The target is glycine cleavage system H protein from Lactobacillaceae, possibly a single domain of it: MATTYFWQDELAAGQIRLGLTQEAQETLGKIKYVDLPTIGASLTTGKPFLSVEAEKAVLDLEAPLAGTIVDVHQELSDKPALLDETDHNQNWVVTVSTK

The binder is a nanobody, and this is the starting design: DVQLVESGGGLVQAGGSLRLSCAASGFTLSDRDMYWGRQAPGKGREWVSGIFGSGFIRAYASSVKGRFTISRDNAKNTLYLQMNNLKPEDTALYYCVKPRDESVNIFEVLNTNSYWGQGTQVTVSS

Structure prediction before any mutation:
Amino acid sequence: MATTYFWQDELAAGQIRLGLTQEAQETLGKIKYVDLPTIGASLTTGKPFLSVEAEKAVLDLEAPLAGTIVDVHQELSDKPALLDETDHNQNWVVTVSTK
Amino acid sequence: DVQLVESGGGLVQAGGSLRLSCAASGFTLSDRDMYWGRQAPGKGREWVSGIFGSGFIRAYASSVKGRFTISRDNAKNTLYLQMNNLKPEDTALYYCVKPRDESVNIFEVLNTNSYWGQGTQVTVSS
């Protein structure tokens, strides 16, 4: 059975918020550092858009959709533990405009 | 009956490249969590790389990040590990792993009840 590692919330038409599912959190373990992308960056489905560091591994997160980043969860730079939360208002990563 | 068969190992000089293959049968590997591990002589098993779900997350041990790339070809039901800029410390038996239970932390998958291949030897000479 396929495992989904991103949740996607539609905030408005053409605006999709992305974050990690509970399955992703359980599989990937505790995240120590997040290298956030820049607002305005383009996402291409299947291409890396985010890097995070867990214990002794670096994780390349590939984009699950195409679009342009219009918002970034800046607090993750100081508080990467927010990625371990279940509340989508706390564990989101980026908001993407799909045009 | 799940089977994993690794190939593509060999002897290579430091700085060289190899591409390992893991042919899977008995299940469809697309959208599954799959891993590469390795074991050097006299040492414990080492987690090397993983690919998760439909390929949206790829993970690498810090020692191989930037040199190794995990991928898969769903039409061939095959997992790959492209290894570039090989170093003598990469010498090991390399094997692919399919977890029976995908809720396991990525660093514990080698210690769980998983399906294993027999491995392919990679030897890097200086």
């Amino acid at each position: 059975m396929a495992t989904t590692y991103f949740w996607q919330d539609e905030l408005a038409a053409g605006q999709i918020r992305l974050g990690l599912t509970q399955e992703a959190q359980e599989t990937l373990g505790k995240i120590k550092y997040v290298d956030l992308p820049t607002i305005g960056a383009s996402l291409t489905t299947g291409k890396p858009f985010l890097s995070v560091e867990a214990e002794k591994a670096v994780l390349d997160l590939e984009a699950p959709l195409a679009g342009t980043i219009v918002d970034v969860h800046q607090e993750l730079s100081d508080k990467p533990a927010l990625l371990d939360e279940t509340d989508h208002n706390q564990n989101w990563v980026v908001t993407v405009s799909t045009k | 009956d799940v089977q994993l068969v690794e190939s593509g190992g060999g002897l290579v000089q430091a700085g060289g490249s190899l591409r390992l293959s893991c042919a899977a049968s008995g299940f469809t590997l697309s959208d599954r969590d799959m891993y590469w591990g390795r074991q050097a002589p006299g040492k414990g098993r080492e987690w090397v790389s993983g690919i998760f779900g439909s390929g949206f997350i790829r993970a690498y041990a810090s020692s191989v990040k930037g040199r190794f790339t995990i991928s898969r070809d769903n039409a061939k039901n095959t997992l790959y590990l492209q290894m570039n800029n090989l170093k003598p410390e990469d010498t090991a038996l390399y094997y692919c792993v399919k977890p029976r239970d995908e809720s396991v932390n990525i660093f514990e998958v080698l210690n769980t009840n998983s399906y294993w291949g027999q491995g392919t030897q990679v030897t890097v000479s200086s």

Both chains are numbered sequentially. Every structure and every binding outcome here comes from a prediction model; nothing has been measured in an assay.

## Round 1: positions 31 and 55

Should D31S/G55R be considered a gain-of-binding variant? No, it is predicted to lose binding, so the reference remains the starting design. There, D31 in CDR1 rests against the target's A2, and G55 in CDR2 only grazes the target's E62. With both mutations the model no longer places the binder confidently, so the new side chains have no readable contacts. An arginine near E62 might sound attractive on charge alone, but the prediction doesn't reward it, and the contacts don't say why.

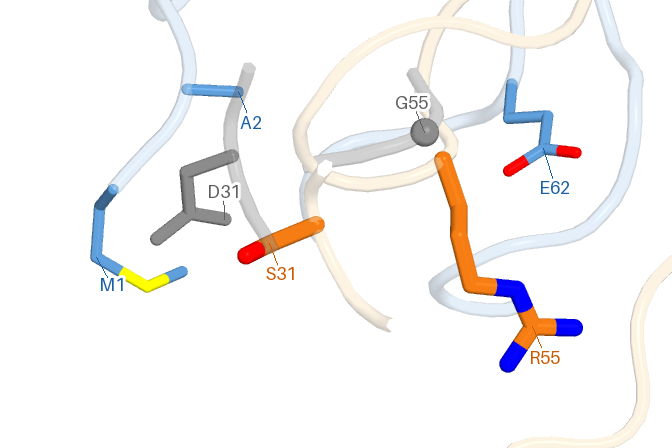
D31S/G55R with the target's M1, A2 and E62; the old side chains are gray, the new ones orange and the target's residues blue. In every panel, a dashed line is a polar contact in that particular model; the description keeps to bonds found in a majority of the models.

## Round 2: positions 52, 58 and 105

Does F52L/R58K/N105P leave the binding affinity of the binder intact? No, affinity is predicted to increase, and all three mutations enter the reference. In CDR2, F52 touches the target's Y5, T27 and L28, while L52 keeps only Y5. K58 holds everything R58 had: a backbone-to-backbone hydrogen bond with D60, and packing and a salt bridge with E62. That fits lysine's positive charge. In CDR3, P105 stays at the edge of E26 and T27, and F56 gains contact with T45 and G46. Which mutation helps, we can't tell.

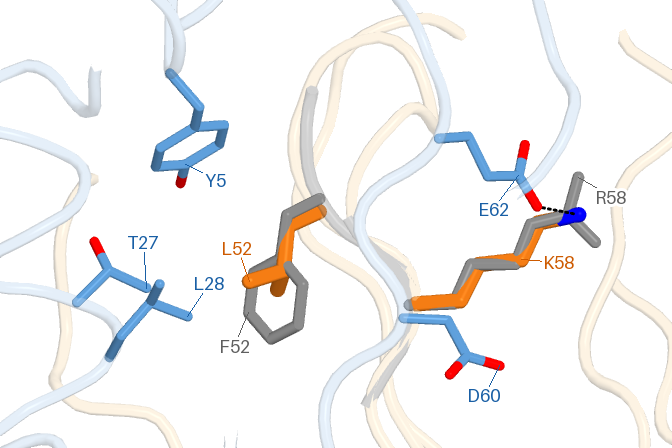
F52L and R58K beside the target's Y5, T27, L28, D60 and E62.

## Round 3: positions 33, 52, 105 and 107

How would binding to the target shift if the binder took on D33S/L52V/P105H/F107W? It would likely weaken, by the prediction, and the reference doesn't change. What was at stake? D33 in CDR1 hydrogen-bonds to and packs against the target's Y5, which L52 also touches. In CDR3, F107 lies on A54, K56 and A57, with P105 near E26 and T27. The variant has no confident placement, so none of these contacts can be traced. Serine is shorter than aspartate and uncharged, which may cost something at Y5, but four mutations share this loss.

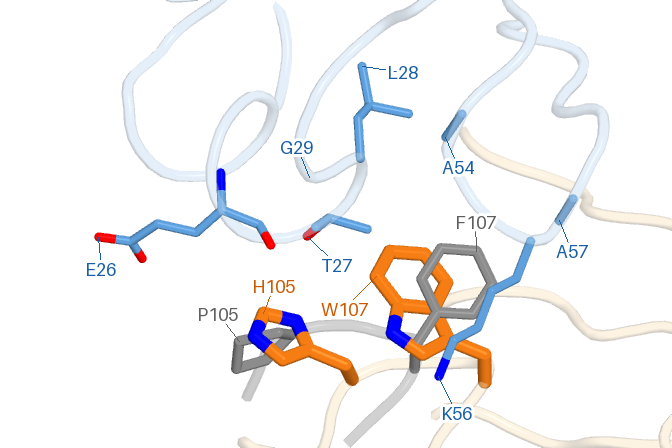
P105H and F107W near the target's E26, T27, L28, G29, A54, K56 and A57.

## Round 4: position 54

Quick sanity check on S54G: gain, loss, or wash? A predicted gain, and G54 joins the reference. This mutation stands alone, so the credit is its own. But look at how little the contacts show. S54, in CDR2, merely brushes the target's T3; G54 merely brushes A2, and D31 gives up its packing on A2. Nothing there explains an improvement. Glycine's lack of a side chain may let the loop settle better, though that is only an inference.

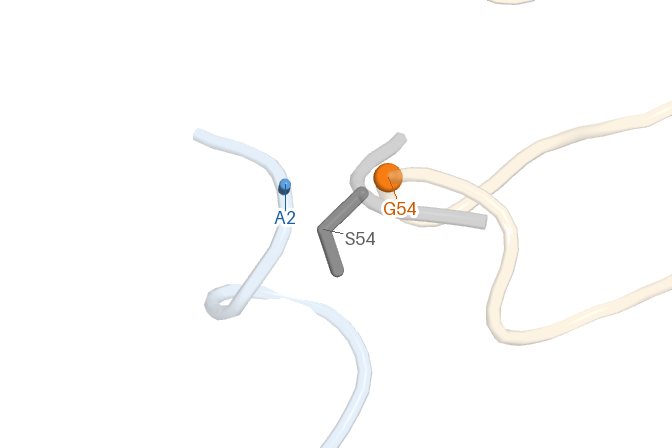
S54G beside the target's A2.

## Round 5: positions 35, 56, 57 and 107

Is Y35M/F56L/I57L/F107L deleterious to binding of the target? Yes, severely so in the prediction, and the reference is kept. F56 and I57, both in CDR2, are central here: F56 packs on the target's E62, A63 and P64 and shares a backbone hydrogen bond with E62, while I57 reaches Y5, L28, L59 and L61. F107 covers K56 and A57, and Y35 in CDR1 is only marginally near T27. The model finds no dependable placement for the variant. Leucine lacks phenylalanine's aromatic ring, which may matter at 56, but the four changes can't be separated.

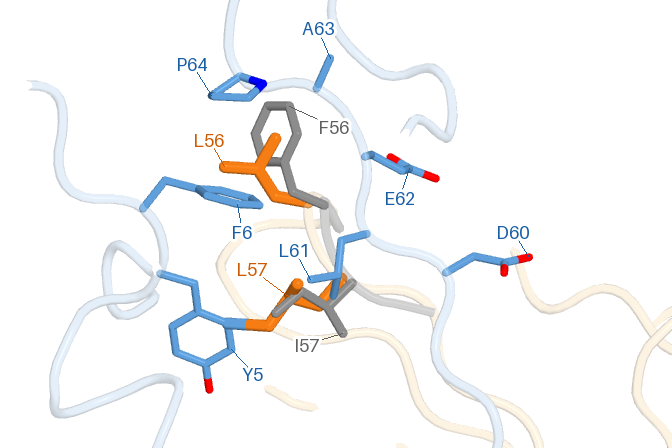
F56L and I57L among the target's Y5, F6, D60, L61, E62, A63 and P64.

## Round 6: positions 56, 103 and 106

Does the F56Y/S103G/I106L variant enhance binding of the binder to the target? No, binding is predicted to be essentially unaltered, and the reference stays put. Y56 keeps its predecessor's contacts with E62, A63 and P64, backbone bond included, and adds A2. In CDR3, G103 loses the hydrogen bond S103 made to the target's E23. L106 keeps the backbone hydrogen bond with T27 but not the packing there. Tyrosine retains an aromatic ring, which plausibly explains why position 56 tolerates it.

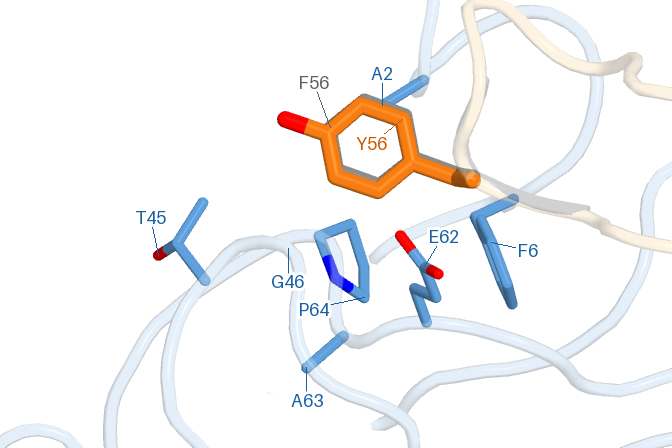
F56Y facing the target's A2, F6, T45, G46, E62, A63 and P64.

## Round 7: positions 103 and 106

Should S103F/I106L be considered a gain-of-binding variant? Yes, it is predicted to gain binding, and both mutations are carried forward. S103 offered one hydrogen bond to the target's E23; F103 instead packs across T4, Y5 and E23. L106 again keeps its backbone bond with T27 and drops the packing, while D33 now packs on Y5. The large aromatic side chain probably gains from covering more surface. I106L also sat in the previous, neutral round, which points towards F103 without proving it.

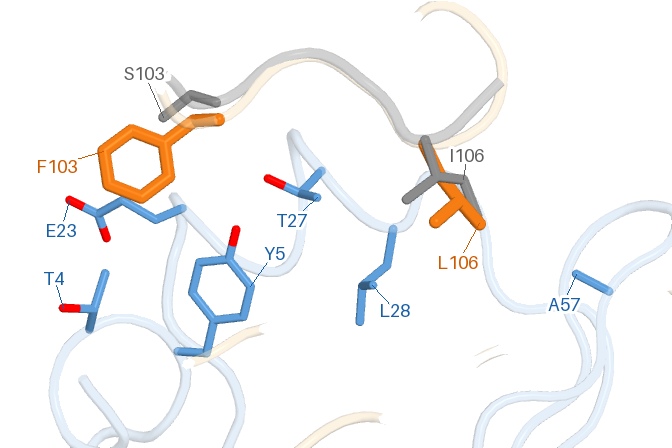
S103F and I106L with the target's T4, Y5, E23, T27, L28 and A57.

## Round 8: position 53

Does G53W leave the binding affinity of the binder intact? No, affinity is predicted to drop sharply, and the mutation is left out. Surprised? W53, in CDR2, packs on the target's T3, T4 and Y5, where G53 only skimmed M1, A2 and Y5. But count what leaves: D33 and F103 both lose their packing on Y5, and F56 loses T45. The likely reading is that so bulky a side chain disturbs its neighbours' better contacts.

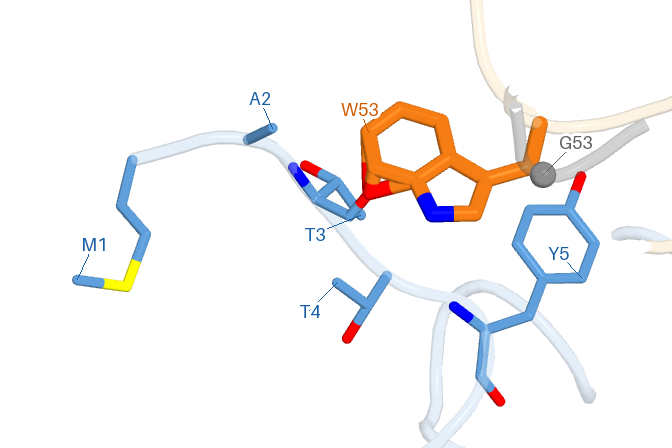
G53W against the target's M1, A2, T3, T4 and Y5.

## Round 9: positions 29 and 106

How would binding to the target shift if the binder took on L29F/L106I? It would probably not shift, so the reference is unchanged. Residue 29, in CDR1, has no steady contact with the target before or after. I106 keeps the backbone hydrogen bond with T27 and adds packing on T27 and L28, while I57 loses its contact with L59. Perhaps the two effects offset each other; the contacts alone don't settle it.

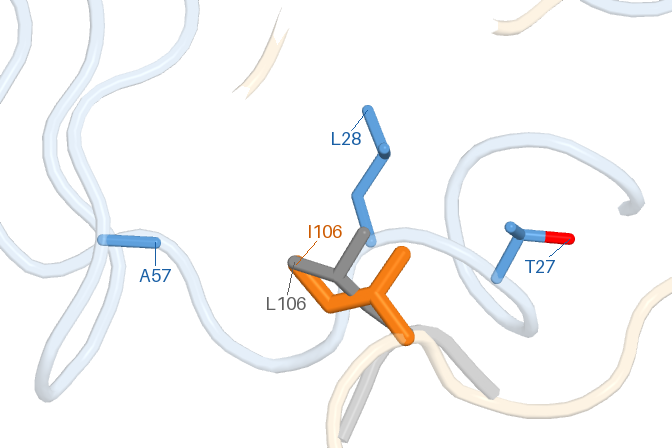
L106I beside the target's T27, L28 and A57.

## Round 10: positions 33 and 58

Quick sanity check on D33N/K58Y: gain, loss, or wash? A predicted loss, and neither mutation is kept. N33 still hydrogen-bonds to the target's Y5 but no longer packs on it. Y58 keeps the backbone bond with D60 and packs on E62, yet the salt bridge to E62 is gone. F56 also loses T45. Tyrosine carries no positive charge to pair with E62, a plausible part of the cost, though D33N is present too.

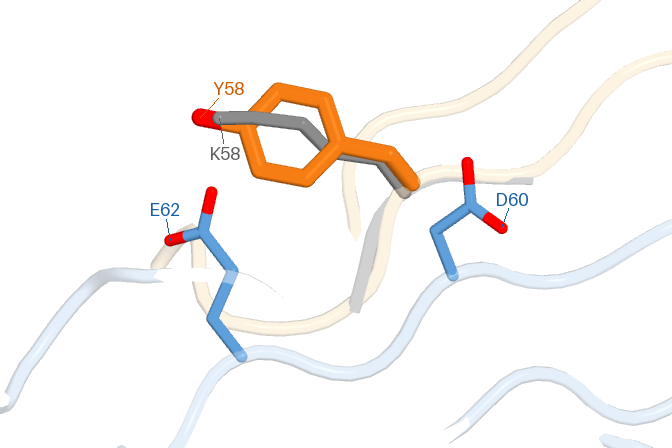
K58Y with the target's D60 and E62.

## Round 11: positions 32, 56, 103 and 111

Is R32K/F56Y/F103G/N111E deleterious to binding of the target? Yes, by the prediction, and the reference holds. G103 trades packing on the target's T4, Y5 and E23 for glancing contact with E23 and T27. D33 loses its packing on Y5. Y56 keeps most of F56's contacts, swapping A2 and T45 for T3. Residues 32 and 111 have no steady target contact in either version. Glycine has no side chain to cover the surface F103 covered, which may be the main cost, but this round doesn't isolate it.

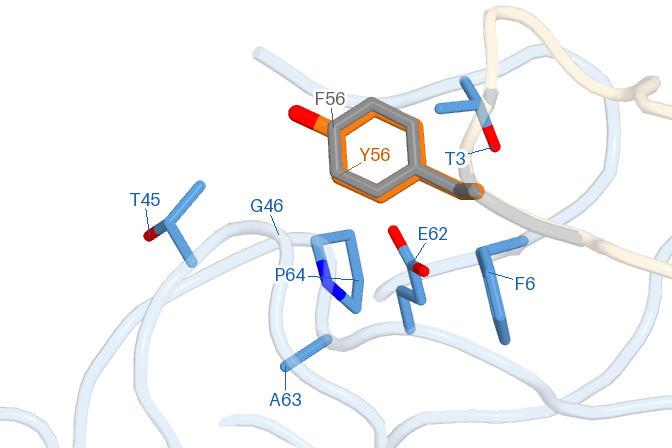
F56Y near the target's T3, F6, T45, G46, E62, A63 and P64.

## Round 12: positions 52, 55, 106 and 107

Does the L52Y/G55T/L106F/F107M variant enhance binding of the binder to the target? No, it is predicted to reduce binding greatly, and it goes no further. The reference has L52 on the target's Y5, G55 near E62, L106 bonded through its backbone to T27, and F107 on K56 and A57. The variant's placement is too uncertain to show which of these survive, so the contacts can't explain the loss or assign it to one mutation.

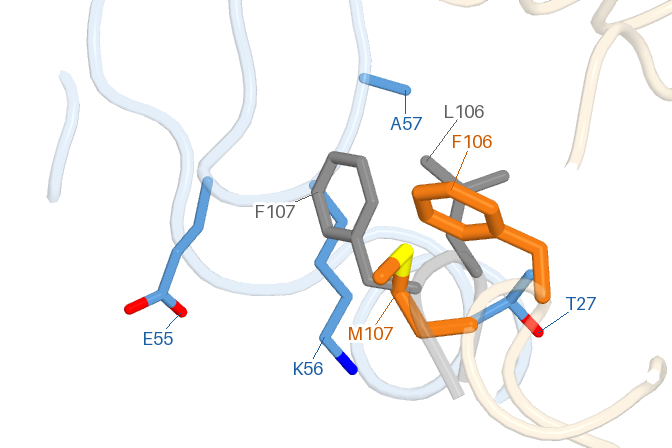
L106F and F107M near the target's T27, E55, K56 and A57.

## Round 13: positions 30 and 56

Should S30R/F56Y be considered a gain-of-binding variant? No, binding is predicted to be neutral, and the reference stands. S30, in CDR1, just reaches the target's M1; R30 has no steady contact. Y56 loses A2 and T45 but keeps G46, E62, A63, P64 and the backbone bond with E62. Once more, keeping the aromatic ring seems to be enough to hold position 56 roughly level.

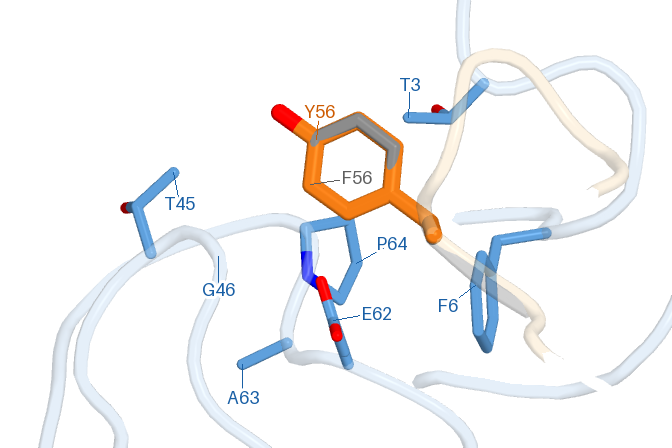
F56Y with the target's T3, F6, T45, G46, E62, A63 and P64.

## Round 14: positions 55 and 103

Does G55S/F103R leave the binding affinity of the binder intact? No, affinity is predicted to fall a long way, and the reference is retained. R103 forms a salt bridge with the target's E23, but the packing on T4 and Y5 disappears. S55 stays at the fringe of E62, as G55 did, and the binder's S62 loses its side-chain hydrogen bond to the backbone of K56. The new charge pair apparently doesn't repay the lost aromatic packing, although G55S may contribute.

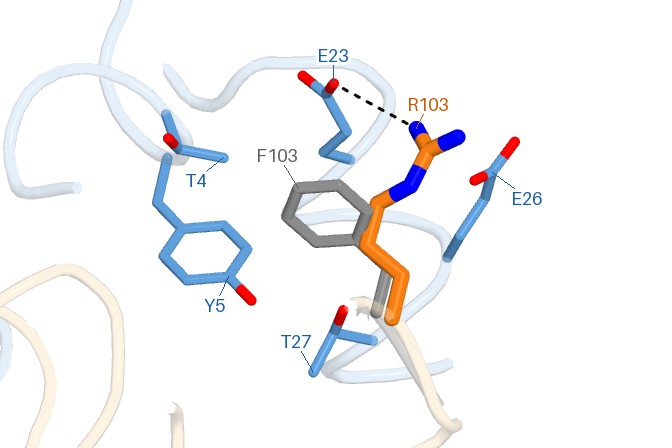
F103R among the target's T4, Y5, E23, E26 and T27.

## Round 15: positions 33, 58, 103 and 106

How would binding to the target shift if the binder took on D33N/K58H/F103W/L106V? It would likely weaken, and by a large margin, so the reference stays. W103 packs on the target's E26 instead of T4, Y5 and E23. H58 hydrogen-bonds to E62 but loses the salt bridge. N33 no longer packs on Y5, L52 leaves Y5, and F56 leaves T45 and G46. V106 does gain packing on T27 and L28, and F107 gains A54. Being aromatic is evidently not enough at 103 if the side chain lands elsewhere, though four mutations share the blame.

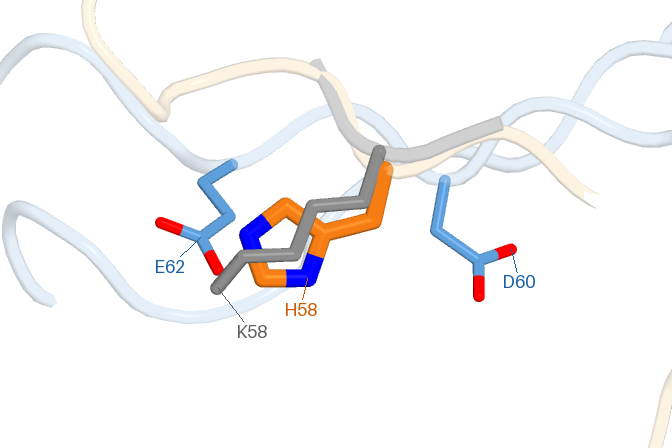
K58H beside the target's D60 and E62.

## Round 16: positions 29, 106, 107 and 111

Quick sanity check on L29F/L106I/F107G/N111S: gain, loss, or wash? A predicted gain, and all four mutations enter the reference. I106 packs on the target's T27 and L28 and keeps its backbone bond with T27. G107 gives up A57 and only lightly meets K56. I57 swaps L59 for F6, and S62 loses its hydrogen bonds to K56. Residues 29 and 111 still have no steady contact. L29F/L106I was neutral by itself, so the gain seems to need F107G, N111S or the combination. The contacts don't explain it further.

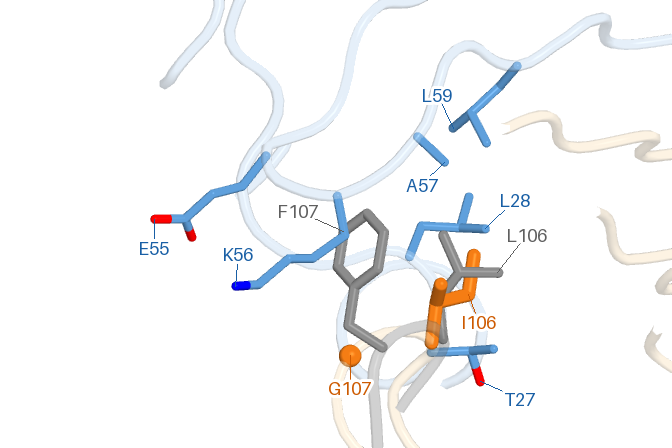
L106I and F107G near the target's T27, L28, E55, K56, A57 and L59.

## What the target wants

The last reference is the best design overall, predicted to bind far better than the start: DVQLVESGGGLVQAGGSLRLSCAASGFTFSDRDMYWGRQAPGKGREWVSGILGGGFIKAYASSVKGRFTISRDNAKNTLYLQMNNLKPEDTALYYCVKPRDEFVPIGEVLSTNSYWGQGTQVTVSS

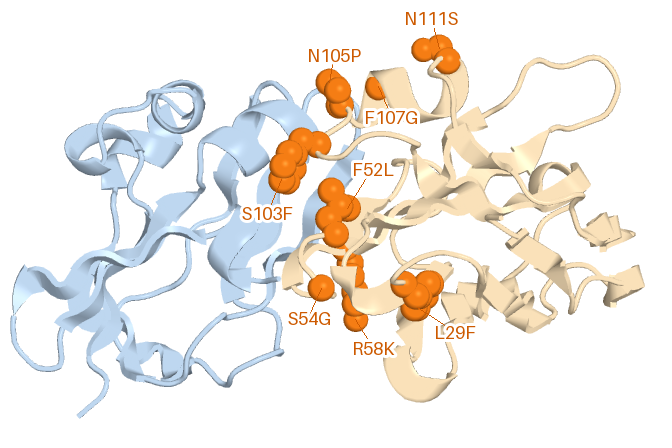
The whole final complex, with the target pale blue, the binder pale orange and the side chains that differ from the start as orange spheres.

So what do the predictions favor? At the target's E62 to P64 stretch, an aromatic residue at 56: phenylalanine is kept, tyrosine looks tolerable, and leucine appears only in a heavy loss. At D60 and E62, a positive charge at 58, with lysine preferred to the tyrosine and histidine tried in mixed rounds.

Around Y5, keep D33, a modest L52 and above all F103, which also covers T4 and E23. Glycine, arginine and tryptophan at 103 all come with losses, never in isolation. At T27 and L28, an aliphatic residue at 106 serves well, with isoleucine in the final design. I57 adds greasy contact with Y5, F6, L28 and L61.

W47, Y60 and K65 also touch the target, but they are never varied, so their importance is untested.

What to avoid? Bulk at 53, the clearest warning, since G53W was tested alone. Glycine at 54 is favored just as directly. Be wary of replacing G55, which changes only in losing combinations. And don't assume every contact must be kept: the final design does without the large side chain at 107.